Side-chain changes at the interface of a nanobody and a Clostridium Ylxp-like protein

The starting design is a 113-residue nanobody that lies across a strand of the Clostridium Ylxp-like protein and the helix beside it. The structures and the direction of every binding change come from computation, with no measurement to confirm them.

Target sequence: MIIGTAEIVIRISWANSLKEKRMVSRSILAKIKNKFNISVAEIENMDEHKKLTIGLCCVSNSTNKSNEIINEVINFIYDNTEGEVIDVFTEIL

Starting nanobody: QVQLVESGGGLVQPGRSLRLSCAASGYTGTLQSVAWYRQAPGKQRELVASIIVDRRINYADSVKGRFTISRDNGKNTVYLQMNSLKPEDTAVYYCNVGRRDYWGQGTQVTVSS

Predicted structure:
Amino acid sequence: MIIGTAEIVIRISWANSLKEKRMVSRSILAKIKNKFNISVAEIENMDEHKKLTIGLCCVSNSTNKSNEIINEVINFIYDNTEGEVIDVFTEIL
Amino acid sequence: QVQLVESGGGLVQPGRSLRLSCAASGYTGTLQSVAWYRQAPGKQRELVASIIVDRRINYADSVKGRFTISRDNGKNTVYLQMNSLKPEDTAVYYCNVGRRDYWGQGTQVTVSS
Repeated sequence: MIIGTAEIVIRISWANSLKEKRMVSRSILAKIKNKFNISVAEIENMDEHKKLTIGLCCVSNSTNKSNEIINEVINFIYDNTEGEVIDVFTEIL
Repeated sequence: QVQLVESGGGLVQPGRSLRLSCAASGYTGTLQSVAWYRQAPGKQRELVASIIVDRRINYADSVKGRFTISRDNGKNTVYLQMNSLKPEDTAVYYCNVGRRDYWGQGTQVTVSS
């Protein structure tokens, strides 16, 4: 069993409240869940309104397939977020 | 264990070029977000360039237009092409993966006549 993981940090410089951040968070998470069969959630910086940290994982039978899925989701986040992606880390378990 | 190894440093004359490499071993993911830092003797380590998924690339003002950061698809290697080198570029250059605080041991770049 191969587990692909990614952590994506998004800066939302215009957000002035946790409410505004949560609107952005819920929107991008819903879009990801609608397009991909993966587990995804906000995992860090819960109290920071200008920073959103998304964690995700997928199950597959190969490292190459896991990396392919992860890269597709990362590109989707880039194309569909209202914030600025400032860090990305991936790991295959 | 993940290990980052920088290479490509050396002694060169002003105006010449070097290409630094940062290779990851023991790492099964894709290097998505990597930064190059440098530290001259007696100075603080400073950000030189960073790359995120080939989409966001940042450079320090002092190197913009002269240095280029890039990734090699499928080799887990990040490069720093350094053109028009100046004596002020003399430093130890480090690559870094910030989410896990991975650092290489550094490669020396010396620019002097």

Numbering is sequential along each chain, without an antibody scheme. The nanobody's CDR1 follows the target strand through Asp87, Val88, Thr90 and Ile92. CDR2 covers the target's helical Tyr78 and reaches Glu84, while CDR3 surrounds target Phe89 and pairs with Glu7 and Glu44. All substitutions are in the nanobody, and each candidate is made from and compared with the baseline, the best design so far.

The first candidate changes glycine 29 to leucine and arginine 55 to isoleucine. Predicted binding is sharply reduced, and no reliable pose emerges. Gly29 only grazes the target, but Arg55 hydrogen-bonds to target Asn75, rests on Tyr78 and forms a salt bridge with Asp79. Isoleucine can supply neither polar interaction, though added bulk at 29 may also matter.

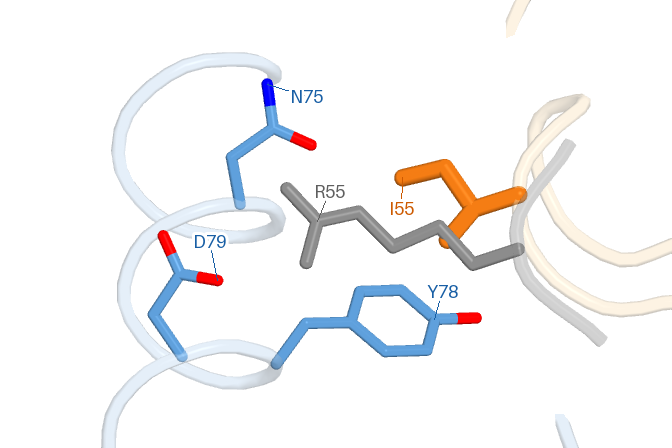
Arginine 55 to isoleucine near target Asn75, Tyr78 and Asp79, with the old side chain gray, the new one orange and target residues blue. Throughout, dashed lines are the polar contacts of just the one model drawn; the text goes by what most predictions agree on, which may be fewer bonds.

With glutamine 32 to lysine and arginine 99 to alanine, predicted binding drops steeply and the placement is uncertain. Gln32 hydrogen-bonds to target Asn71 and lies against Ile74, Val88 and Thr90, a largely nonpolar spot that may disfavor a charge. Alanine also gives up Arg99's salt bridges to target Glu7 and Glu44.

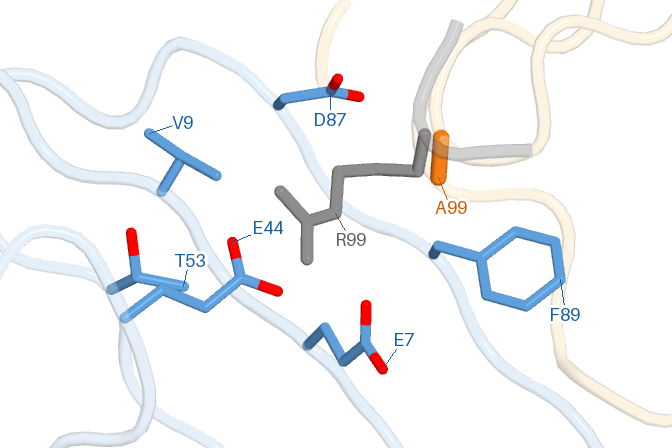
Arginine 99 to alanine, overlaid on the baseline pose, near target Glu7, Glu44 and Phe89.

Next come serine 33 to arginine and arginine 100 to tyrosine. Predicted binding is greatly reduced, with no dependable pose. Ser33 hydrogen-bonds to target Asp87 beside Val88, where arginine may be too large despite its complementary charge. Tyrosine might preserve Arg100's packing against target Phe89, but not its salt bridge to Glu7.

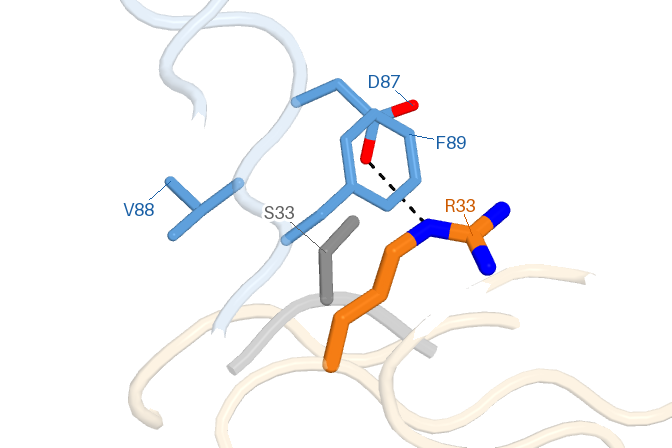
Serine 33 to arginine beside target Asp87, Val88 and Phe89.

Changing tyrosine 27 to threonine and isoleucine 52 to leucine reduces predicted binding and leaves the pose unresolved. Tyr27 contacts target Phe89 and hydrogen-bonds to the Thr90 backbone, while Ile52 nestles among Tyr78, Val85, Ile86 and Val88. Threonine has less reach, and leucine branches farther from the backbone, which may alter the fit.

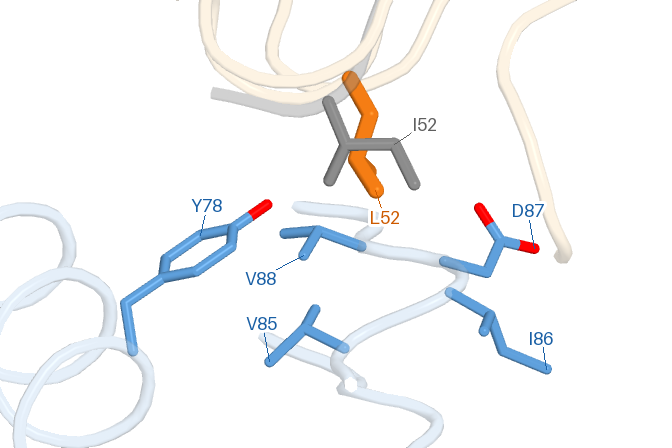
Isoleucine 52 to leucine among target Tyr78, Val85, Ile86 and Val88.

For arginine 56 to glutamate with arginine 99 to leucine, predicted binding is much reduced. There is no trustworthy pose, but the old contacts suggest a charge problem. Arg56 pairs with target Glu84, which glutamate should repel even if it suits nearby Arg11, and leucine cannot replace the salt bridges at 99.

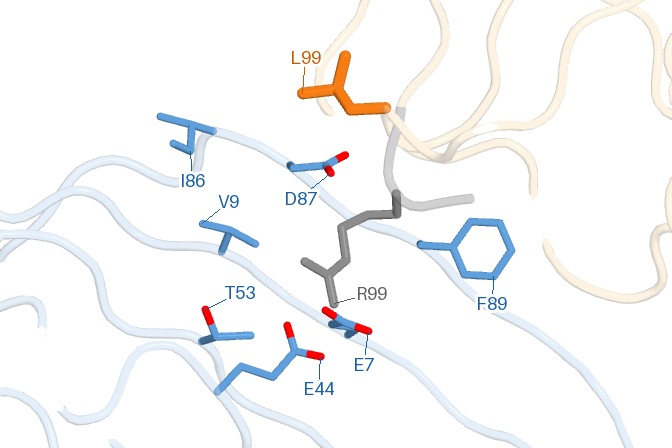
Arginine 99 to leucine near target Glu7, Val9, Glu44 and Phe89.

Isoleucine 52 to proline together with arginine 99 to glutamate also brings a large fall in predicted binding, without a settled pose. Proline constrains a backbone that hydrogen-bonds to target Tyr78. Glutamate would put negative charge where target Glu7 and Glu44 previously had a positive partner.

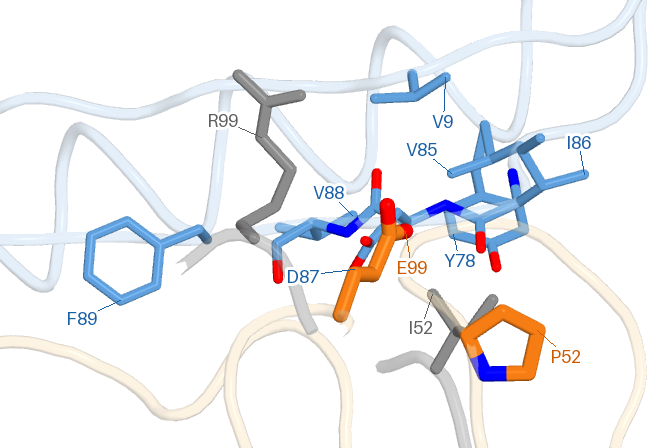
Isoleucine 52 to proline and arginine 99 to glutamate, overlaid on the baseline pose, near target Tyr78, Asp87 and Phe89.

The next candidate pairs tyrosine 27 to valine with isoleucine 52 to valine. Predicted binding is essentially unchanged, so the baseline stays. Val27 makes no steady contact, suggesting that the tyrosine is dispensable here. Val52 keeps the backbone hydrogen bond to target Tyr78 and packs against Ile86 and Asp87, perhaps helped by branching next to the backbone as isoleucine does.

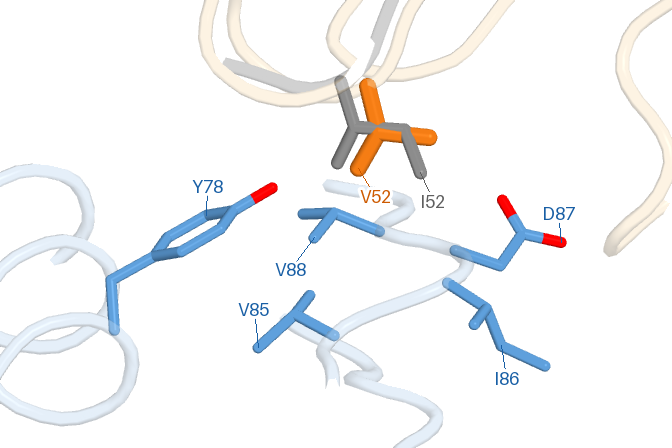
Isoleucine 52 to valine near target Tyr78, Ile86 and Asp87.

After glycine 29 to aspartate and serine 33 to threonine, predicted binding is reduced and the nanobody cannot be placed reliably. Aspartate adds charge where Gly29 skims target Glu91. Threonine retains the hydroxyl that Ser33 offers target Asp87, but its extra methyl may crowd Val88.

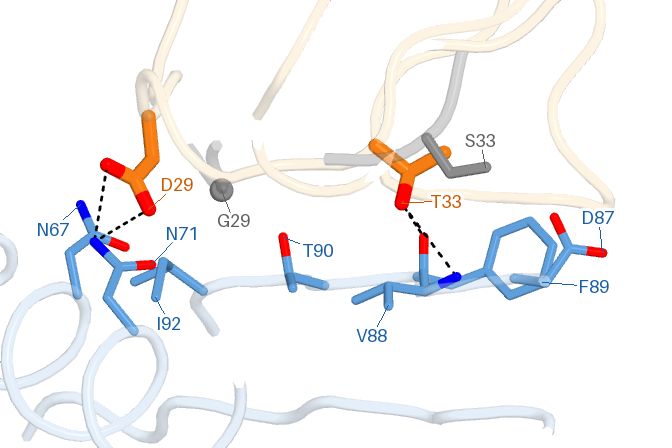
Serine 33 to threonine and glycine 29 to aspartate along target Asp87, Val88, Thr90 and Ile92.

Glutamine 32 to tyrosine with valine 53 to isoleucine improves predicted binding, and both substitutions enter the baseline. Tyr32 keeps the hydrogen bond to target Asn71 and the contacts with Ile74, Val88 and Thr90, and now packs against Asn71 too. A ring tipped with a hydroxyl plausibly suits this mixed surface. Ile53 retains target Tyr78 but loses valine's contacts with Ile74 and Val88 in this model. The two contributions cannot be separated.

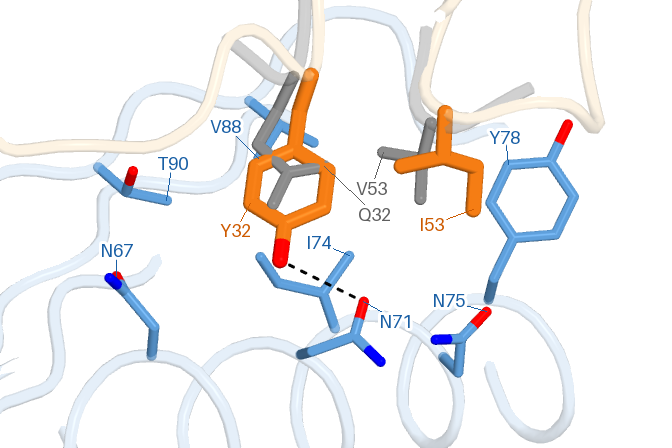
Glutamine 32 to tyrosine and valine 53 to isoleucine near target Asn71, Ile74, Tyr78 and Val88.

On the new baseline, serine 33 to asparagine and tyrosine 102 to phenylalanine reduce predicted binding. Asn33 still hydrogen-bonds to target Asp87 but packs there instead of against Val88, and Phe102 keeps the contact with Phe89. Nanobody Tyr32 loses its packing against Asn71, while Tyr27 and Arg99 gain hydrogen bonds. These mixed shifts do not clearly explain the decline.

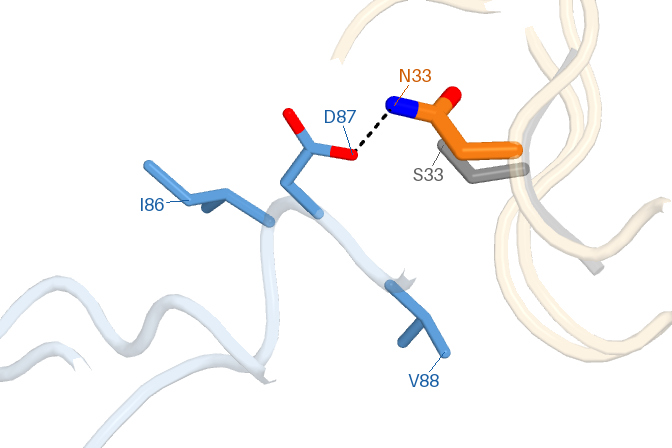
Serine 33 to asparagine beside target Ile86, Asp87 and Val88.

When isoleucine 52 to arginine accompanies arginine 55 to leucine, predicted binding is heavily reduced and no clear pose remains. A long, charged side chain probably fits poorly where Ile52 meets target Val85 and Ile86. Leucine also forfeits Arg55's polar links to target Asn75 and Asp79.

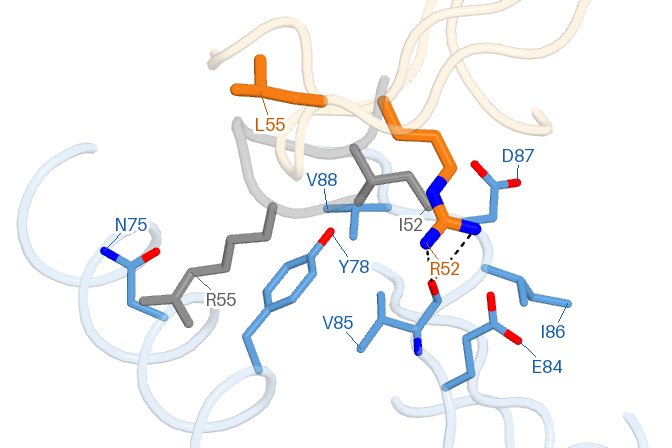
Isoleucine 52 to arginine and arginine 55 to leucine near target Asn75, Tyr78, Val85 and Ile86.

Glycine 29 to threonine plus arginine 99 to valine lowers predicted binding. Thr29 contacts target Phe89 and hydrogen-bonds to the Thr90 backbone, just as nanobody Tyr27 loses those interactions. Val99 packs against target Glu7, Asp87 and Phe89 and makes a backbone hydrogen bond to Asp87. The salt bridges are gone, however, and the new contacts apparently do not compensate.

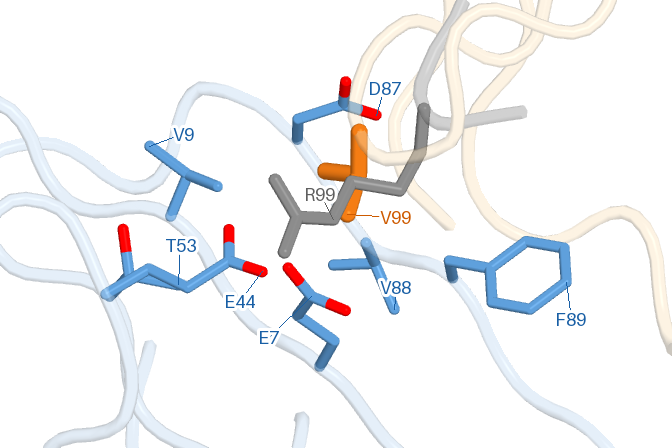
Arginine 99 to valine near target Glu7, Glu44, Asp87 and Phe89.

With serine 33 to alanine and isoleucine 57 to proline, predicted binding is reduced and the pose is doubtful. Alanine lacks the hydroxyl that bonds to target Asp87. Ile57 has no steady target contact, so proline might act indirectly by reshaping CDR2.

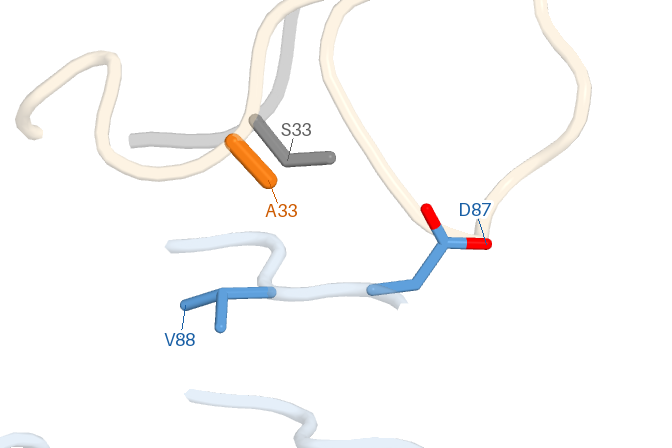
Serine 33 to alanine beside target Asp87 and Val88.

Threonine 30 to isoleucine and arginine 56 to lysine give improved predicted binding, and the pair is carried forward. Ile30 preserves the backbone hydrogen bond to target Thr90 and adds packing against Asn67, a possible source of the gain. Lys56 keeps the salt bridge to target Glu84 and remains near the like-charged Arg11, so its contacts show no obvious advantage.

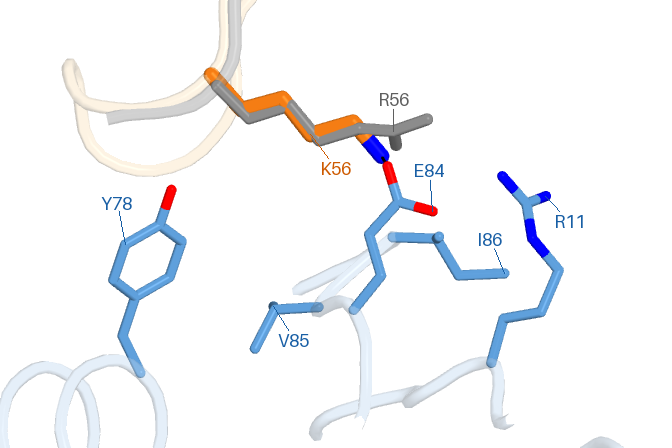
Arginine 56 to lysine near target Arg11, Glu84 and Val85.

Changing tyrosine 32 to isoleucine and arginine 99 to tyrosine cuts predicted binding sharply, leaving no credible pose. Isoleucine is hydrophobic enough for target Ile74 and Val88, but its side chain cannot hydrogen-bond to Asn71. Tyrosine at 99 has no charge to offer target Glu7 and Glu44.

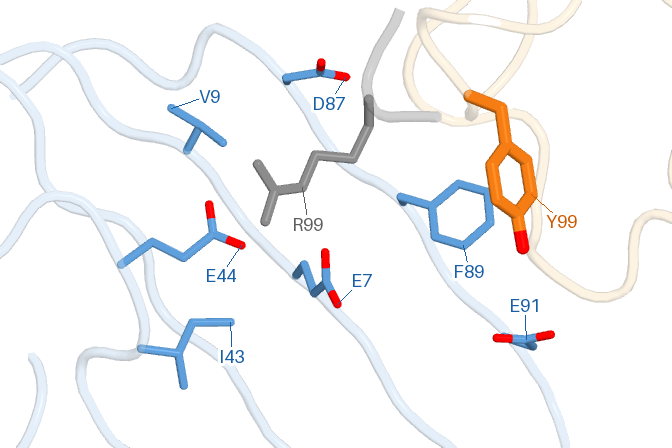
Arginine 99 to tyrosine, overlaid on the baseline pose, near target Glu7, Glu44 and Phe89.

For isoleucine 30 to valine with glycine 98 to proline, predicted binding is improved, making this the baseline. Val30 keeps the contacts with target Asn67 and Thr90, and Pro98, like glycine, only brushes Asp87. Nanobody Lys56 gains a hydrogen bond to the target Val85 backbone. Proline may stiffen CDR3 in a useful shape, but the local contacts do not establish that.

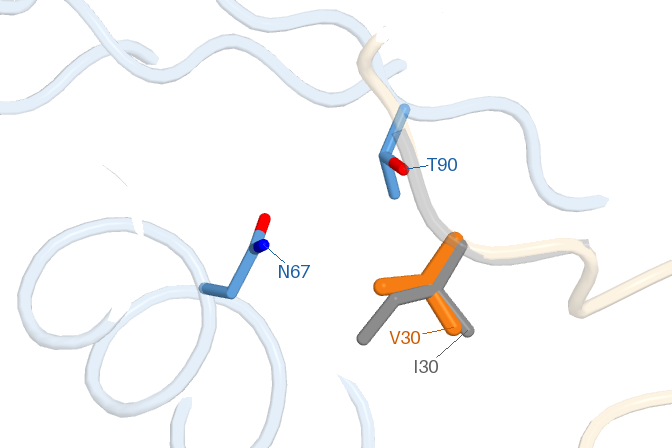
Isoleucine 30 to valine beside target Asn67 and Thr90.

This last candidate is the best overall, carrying Val30, Tyr32, Ile53, Lys56 and Pro98. Its predicted binding is greatly improved over the start, and its interface is modelled with confidence.

Final nanobody: QVQLVESGGGLVQPGRSLRLSCAASGYTGVLYSVAWYRQAPGKQRELVASIIIDRKINYADSVKGRFTISRDNGKNTVYLQMNSLKPEDTAVYYCNVPRRDYWGQGTQVTVSS

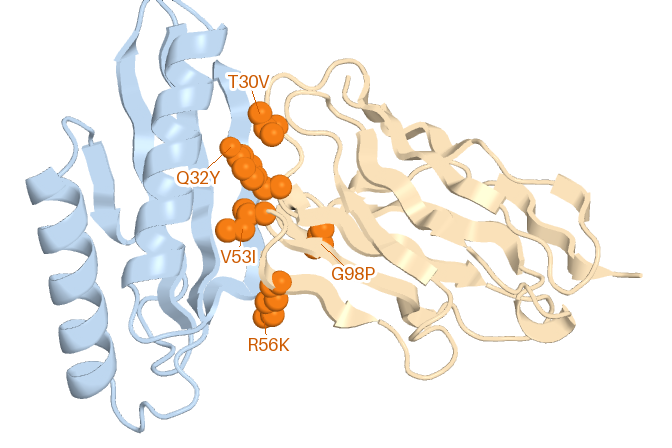
The final complex, with the target pale blue, the nanobody pale orange and side chains that differ from the start as orange spheres.

Because the substitutions come in pairs, preferences at single positions are inferences. The predictions favor positive charge facing the target's acidic residues: nanobody Arg99 at Glu7 and Glu44, Arg100 at Glu7, Arg55 at Asp79, and Lys56 at Glu84. Around target Phe89, nanobody Val97, Tyr102 and the CDR3 arginines supply packing, with proline accommodated at 98.

Along the target's strand and helix, the predictions favor valine or isoleucine at nanobody position 30, tyrosine at 32 for both packing and a hydrogen bond, and a small serine at 33 for target Asp87. Position 52 suits isoleucine or valine, and 53 a branched hydrophobic residue against target Tyr78. They weigh against removing or reversing the positive charges, putting charge at 32 or 52, and replacing Gly29 or Ser33.